Student: The target is NGG1p interacting factor NIF3: MDLVKIVIYTPSDYANSIRSVLAEAGAGNIGNYDSCSFSSKGVGRFRPLDGSSPHTGNIHEITEVDEERIETICPRDKAPDIISKVKAAHPYEEPAIDVYPLLDL

The starting nanobody, numbered sequentially along its chain, is: QVQLQESGGGLVQPGGSLTLSCAASGYNFKKSAMGWFRQAPGKENEGVAAIISALDITVYADSVKGRFTISRDNAKDTVYLRMNSLKPEDTAIYYCASGKMIRGRAIEWRYWGQGTQVTVSS

Folding the sequences together gives this model.
Amino acid sequence: MDLVKIVIYTPSDYANSIRSVLAEAGAGNIGNYDSCSFSSKGVGRFRPLDGSSPHTGNIHEITEVDEERIETICPRDKAPDIISKVKAAHPYEEPAIDVYPLLDL
Amino acid sequence: QVQLQESGGGLVQPGGSLTLSCAASGYNFKKSAMGWFRQAPGKENEGVAAIISALDITVYADSVKGRFTISRDNAKDTVYLRMNSLKPEDTAIYYCASGKMIRGRAIEWRYWGQGTQVTVSS
Repeated sequence: MDLVKIVIYTPSDYANSIRSVLAEAGAGNIGNYDSCSFSSKGVGRFRPLDGSSPHTGNIHEITEVDEERIETICPRDKAPDIISKVKAAHPYEEPAIDVYPLLDL
Repeated sequence: QVQLQESGGGLVQPGGSLTLSCAASGYNFKKSAMGWFRQAPGKENEGVAAIISALDITVYADSVKGRFTISRDNAKDTVYLRMNSLKPEDTAIYYCASGKMIRGRAIEWRYWGQGTQVTVSS
């Protein structure tokens, strides 16, 4: 069975909701266990106001956001549906979701 | 189609106040970032304030902190900019913009209003 790792970045306040959606969608099934995942805490950094002239004159303060990096695994053929459900629950319109193939060694 | 319509601009004396409004239509207002930008004659477009509902935060340019307040009313699909203690340097065309958060690291400011003129002079 081809497995993938799904990595999701989210503001910390939404991390529990995202983990619940992953589990309900069937991510994190390992043998007889369900809802398996790993999460690490971190800080996102960006400048929200720099969209019109990022190269030249309008350098604004960096905004820091407490985030979690949530990772779990699923069968490759289930990943599109799982990702669709995560996107629906995520606070961002275009969230950071990365998918990595896993080797069966 | 997405439309943004600004209103509330005008002529005001230094030290005065104005409140700008931006009505949005044809858009999923709840997940979007909303912002105000301004362009004074001969200058580049400058970000003034943004409200990012997903993060429950507002951000401001240093030049307007303590004087301007951004807010939004999701029931009316409207964002506001309350401007107090106006200075001649605040004279500009003010544009409302709507943007998409990209990977939590950038905002793509996709939709723009036509602008409303604010003039601060005696």

Tutor: All structures and binding effects here come from a prediction model, not from laboratory measurement.

Student: In the binder's CDR3, K100 rests against target E93 and E94. R103 has a backbone hydrogen bond with E94, packs on A96 and forms a salt bridge with D98. What does K100N+R103K do?

Tutor: Computed binding goes down. N100 retains only E93, and K103 loses the salt bridge. Shorter side chains and one less positive charge probably suit this acidic patch less well.

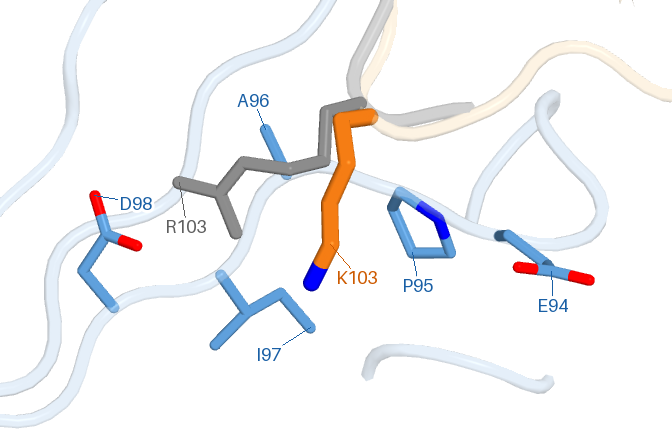
R103K near target E94, A96 and D98, with the old side chain gray, the new orange and the target blue. Dashes in these pictures mark polar contacts in a single prediction; some don't hold up in repeat predictions, and the text doesn't count them.

Student: CDR3's A106 grazes target F46, while I107 packs against F46 and P48. How about A106F+I107Y?

Tutor: It scores far below the template. No reliable pose emerges; two adjacent aromatic rings may be too bulky here.

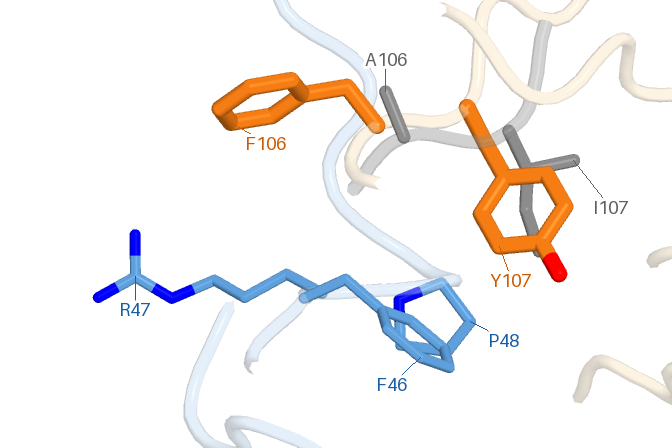
A106F and I107Y beside target F46, R47 and P48.

Student: And I52T+R103Y? I52, in CDR2, sits against target P48, and R103 pairs with D98.

Tutor: The modelled interaction gets much weaker. T52 only brushes target F46. Y103 keeps the backbone bond and lies on P95 and A96, but cannot replace the charge pair, a likely cost.

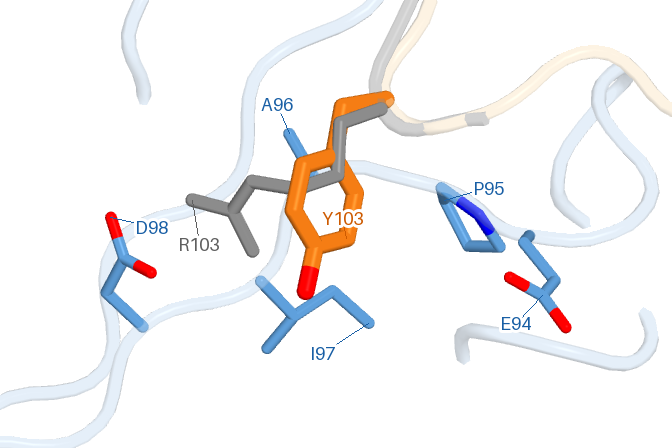
R103Y with target E94 through D98.

Student: In CDR2, A50 skims target L49, and L55 nestles among P11, V65 and Y92. What follows from A50T+L55S?

Tutor: Computed binding falls sharply. The pose shifts, and neither new residue holds a steady contact. Small, polar serine is probably a poor filler for that hydrophobic patch.

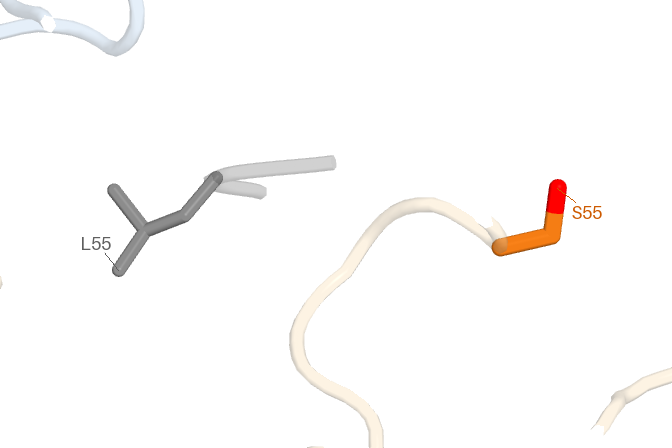
L55S, with the old binder laid onto the new pose and no target residue close enough to draw.

Student: Consider I57L+M101I. CDR2's I57 hardly reaches target T63; CDR3's M101 packs on F46 and Y92 and bonds backbone to backbone with E94.

Tutor: This is predicted to improve binding and becomes the template. L57 now packs on T63, while I101 keeps Y92 and the backbone bond but releases F46. Leucine's shape may fit better, or branched isoleucine may steady the loop; their contributions cannot be separated.

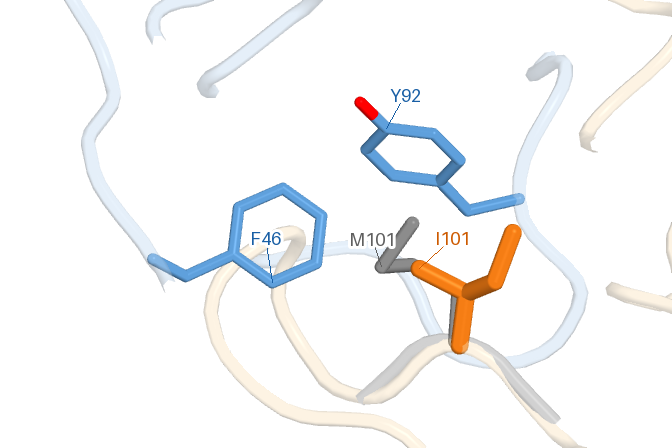
M101I beside target F46 and Y92.

Student: Binder L55 now contacts target P11 and Y92, I101 contacts Y92 and E94, and CDR3's R105 forms a salt bridge with E67. What about L55I+I101M+R105Y?

Tutor: The variant is inferior by the score. I55 adds V65, and M101 and Y105 both pack on F46, but the E67 bridge disappears. Losing that bridge or isoleucine 101 may outweigh the extra packing.

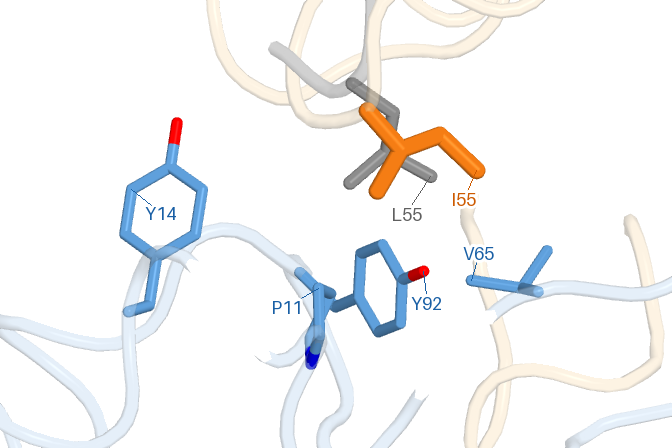
L55I among target P11, Y14, V65 and Y92.

Student: CDR1's Y27 hydrogen-bonds to target E93, and R103 still pairs with D98. How does Y27W+R103K fare?

Tutor: The modelled interaction weakens. W27, lacking tyrosine's hydroxyl, finds no lasting contact. K103 again misses D98, suggesting that arginine's reach matters as well as its charge.

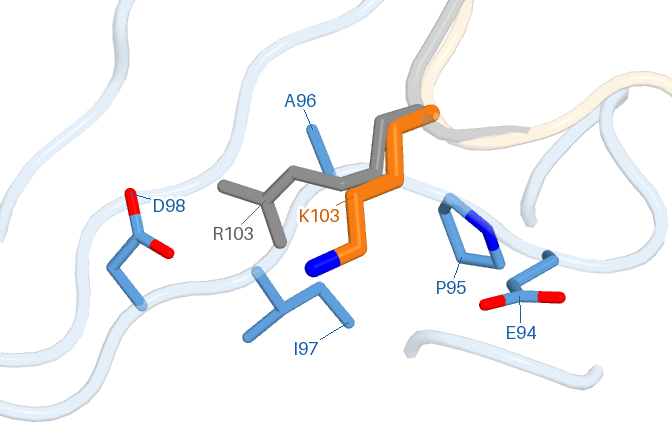
R103K alongside target E94, A96 and D98.

Student: What about A50Y+G104V+A106M? All three old residues touch the target lightly: A50 at L49, CDR3's G104 at F46, E67 and Y92, and A106 at F46.

Tutor: Computed binding drops steeply, and the binder cannot be placed with confidence. Light contact need not mean spare room, and valine may also restrict a backbone shape that glycine allows.

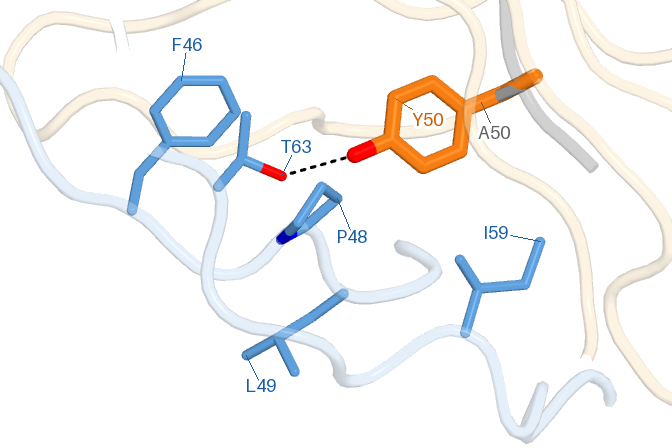
A50Y near target F46, P48, L49 and T63.

Student: Take L55Y+R103I+G104S. L55 lies on target P11 and Y92, R103 holds E94, A96 and D98, and G104 grazes F46, E67 and Y92.

Tutor: It scores well below the template. Y55 adds packing on V65 and E67, plus hydrogen bonds to E67 and Y92, while S104 brushes R45 and F46. But I103 retains only A96, and the binder's bonds to E93 and Y14 vanish. Those losses plausibly outweigh the gains.

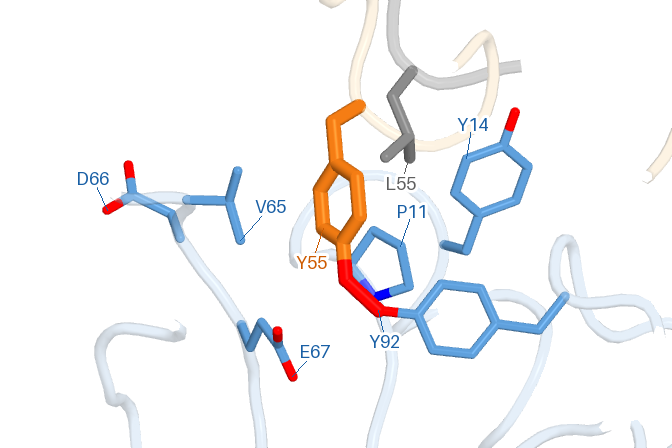
L55Y among target P11, V65, E67 and Y92.

Student: R103 and R105 form salt bridges with target D98 and E67, respectively. What happens with R103Q+R105K?

Tutor: This is predicted to impair binding greatly. Both bridges go, as does the backbone bond from 103 to E94. Q103 rests on A96, and K105 merely skims R45 and F46. CDR3 appears less well anchored.

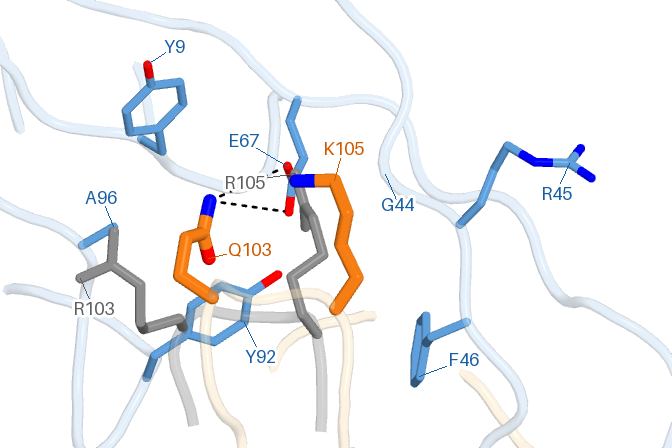
R103Q and R105K with target R45, F46, E67 and A96.

Student: And R105K+A106D, replacing the partner of target E67 and the alanine grazing F46?

Tutor: It is far inferior by the score, with no dependable pose. Aspartate may be unwelcome beside an aromatic ring on a surface already rich in acids.

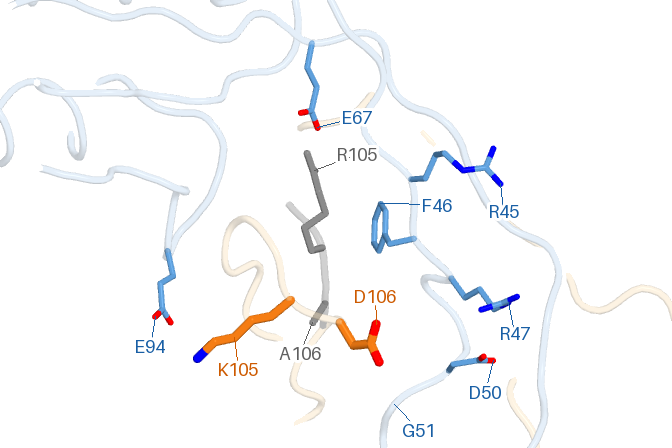
R105K and A106D, laid onto the template's pose, near target R45, F46, E67 and E94.

Student: In CDR3, K100 packs on target E93 and pairs with E94, I102 leans on E94, and I107 covers F46 and P48. What does K100V+I102V+I107L give?

Tutor: Computed binding decreases. L107 keeps both partners, but V100 only packs on E94, and V102 scarcely reaches it. The lost charge pair and thinner packing are likely causes.

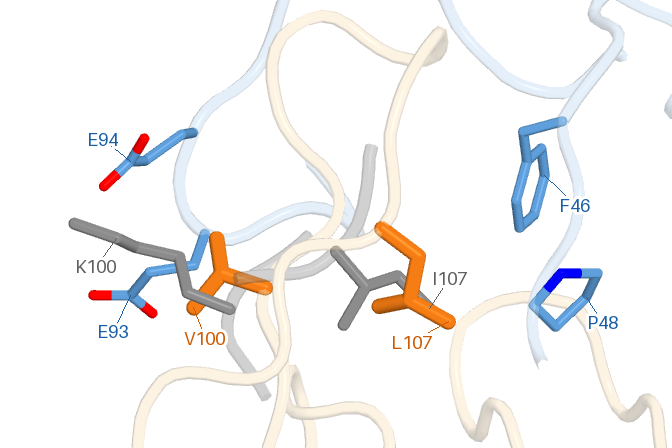
K100V and I107L with target F46, P48, E93 and E94.

Student: How about L55A+I102R, where L55 meets target P11 and Y92, and I102 meets E94?

Tutor: The modelled interaction becomes far weaker. R102 gains a salt bridge with E94, but A55 touches only V65, and the binder's bonds to Y14 and E93 are lost. Alanine probably leaves the hydrophobic patch underfilled.

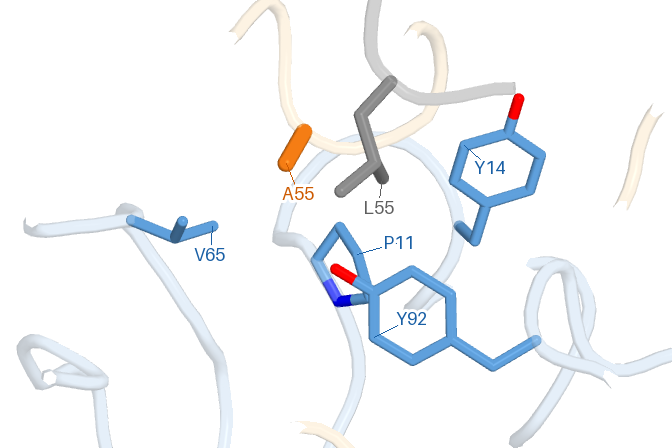
L55A among target P11, Y14, V65 and Y92.

Student: The backbone of CDR2's A54 hydrogen-bonds to target Y14, R103 holds E94, A96 and D98, and I107 lies on F46 and P48. What of A54W+R103L+I107M?

Tutor: Computed binding goes down a long way, leaving no trustworthy pose. Leucine cannot pair with D98, and tryptophan may crowd the helix carrying Y14.

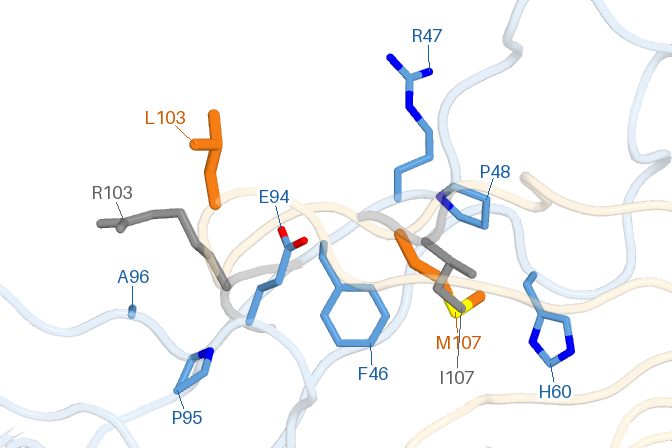
R103L and I107M near target F46, P48, E94 and A96.

Student: What about L55I+R105Y+A106L? L55 packs on target P11 and Y92, R105 pairs with E67, and A106 grazes F46.

Tutor: It scores above the template and replaces it. I55 adds V65, while Y105 and L106 only brush F46, so the E67 bridge is dispensable here. The earlier variant with L55I+R105Y had methionine at 101 and alanine at 106, so one or both of those positions apparently matter. The contacts do not explain why.

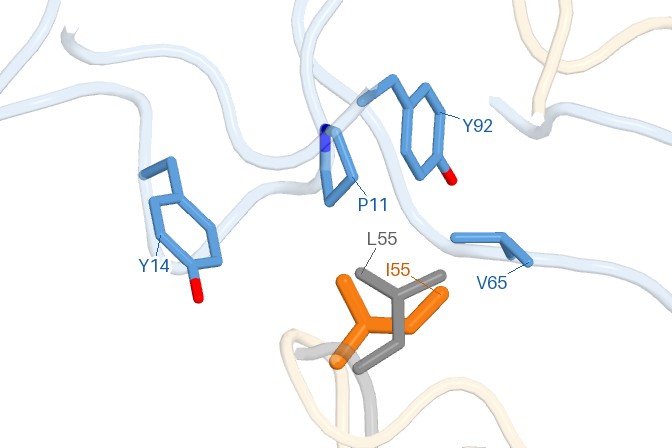
L55I against target P11, Y14, V65 and Y92.

Student: A54 bonds to target Y14, I101 contacts Y92 and E94, and CDR3's W109 hydrogen-bonds to the P48 backbone. How does A54I+I101L+W109V do?

Tutor: It is predicted to impair binding severely, and no pose is convincing. Valine lacks tryptophan's hydrogen-bond donor, and extra bulk at 54 is again a suspect.

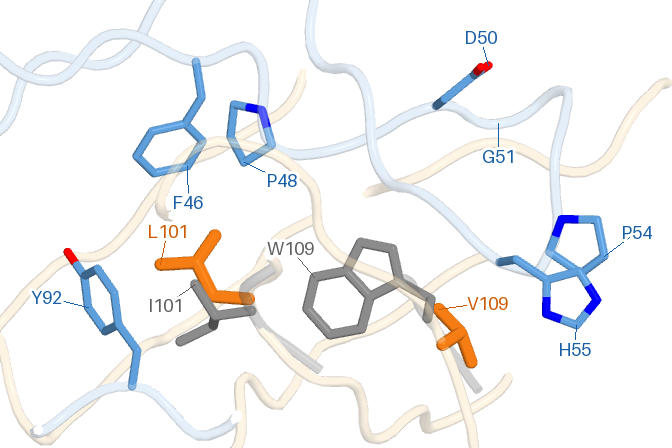
I101L and W109V near target F46, P48, G51 and Y92.

Student: I55 sits among target P11, V65 and Y92, CDR2's V59 rests on P48 and L49, and G104 skims R45, F46 and Y92. What does I55Y+V59K+G104T do?

Tutor: The variant scores far lower, without a credible pose. Lysine puts a charge against nonpolar residues, and the larger side chains at 55 and 104 may fit poorly.

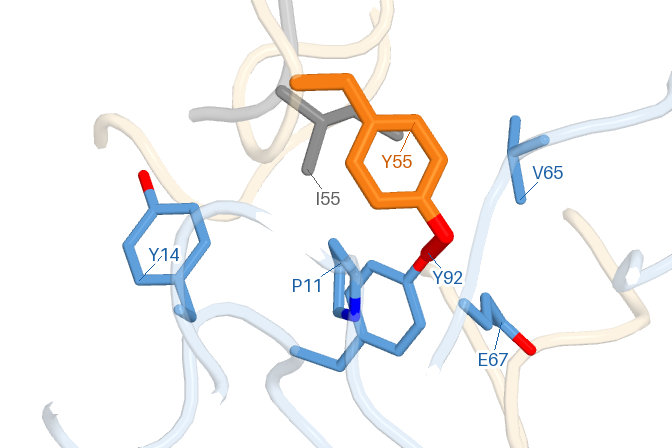
I55Y beside target P11, V65, E67 and Y92.

Student: Which design comes out best overall?

Tutor: The one carrying L55I+I57L+M101I+R105Y+A106L, which scores above the start and has a confidently predicted interface: QVQLQESGGGLVQPGGSLTLSCAASGYNFKKSAMGWFRQAPGKENEGVAAIISAIDLTVYADSVKGRFTISRDNAKDTVYLRMNSLKPEDTAIYYCASGKIIRGYLIEWRYWGQGTQVTVSS

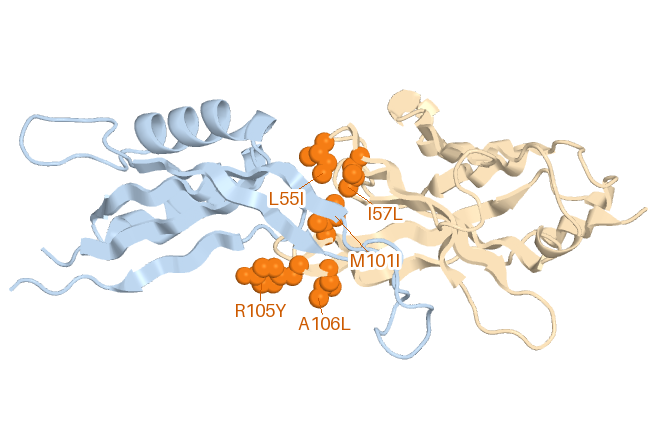
The final complex, with the target pale blue, the binder pale orange and side chains that differ from the start as orange spheres.

Student: So what does this target want from a binder?

Tutor: The predictions favor a CDR3 that bonds backbone to backbone with target E94 through binder positions 101 and 103, with arginine at 103 reaching D98 and lysine at 100 beside E93 and E94. In CDR1, Y27 hydrogen-bonds to target E93, and K31 to the backbone of K87, A88 and H90.

They also favor medium-sized aliphatic side chains: binder I55 on target P11, V65 and Y92, L57 on T63, V59 on P48 and L49, I101 on Y92, and I107 on F46 and P48. Binder W109 adds a hydrogen bond to the P48 backbone.

They disfavor replacing R103, making 55 tiny or aromatic, and enlarging A50, A54 or G104. At 106, leucine is accommodated, whereas variants with phenylalanine, methionine or aspartate lose their pose. Every variant combines edits, so these preferences for single positions remain inferences.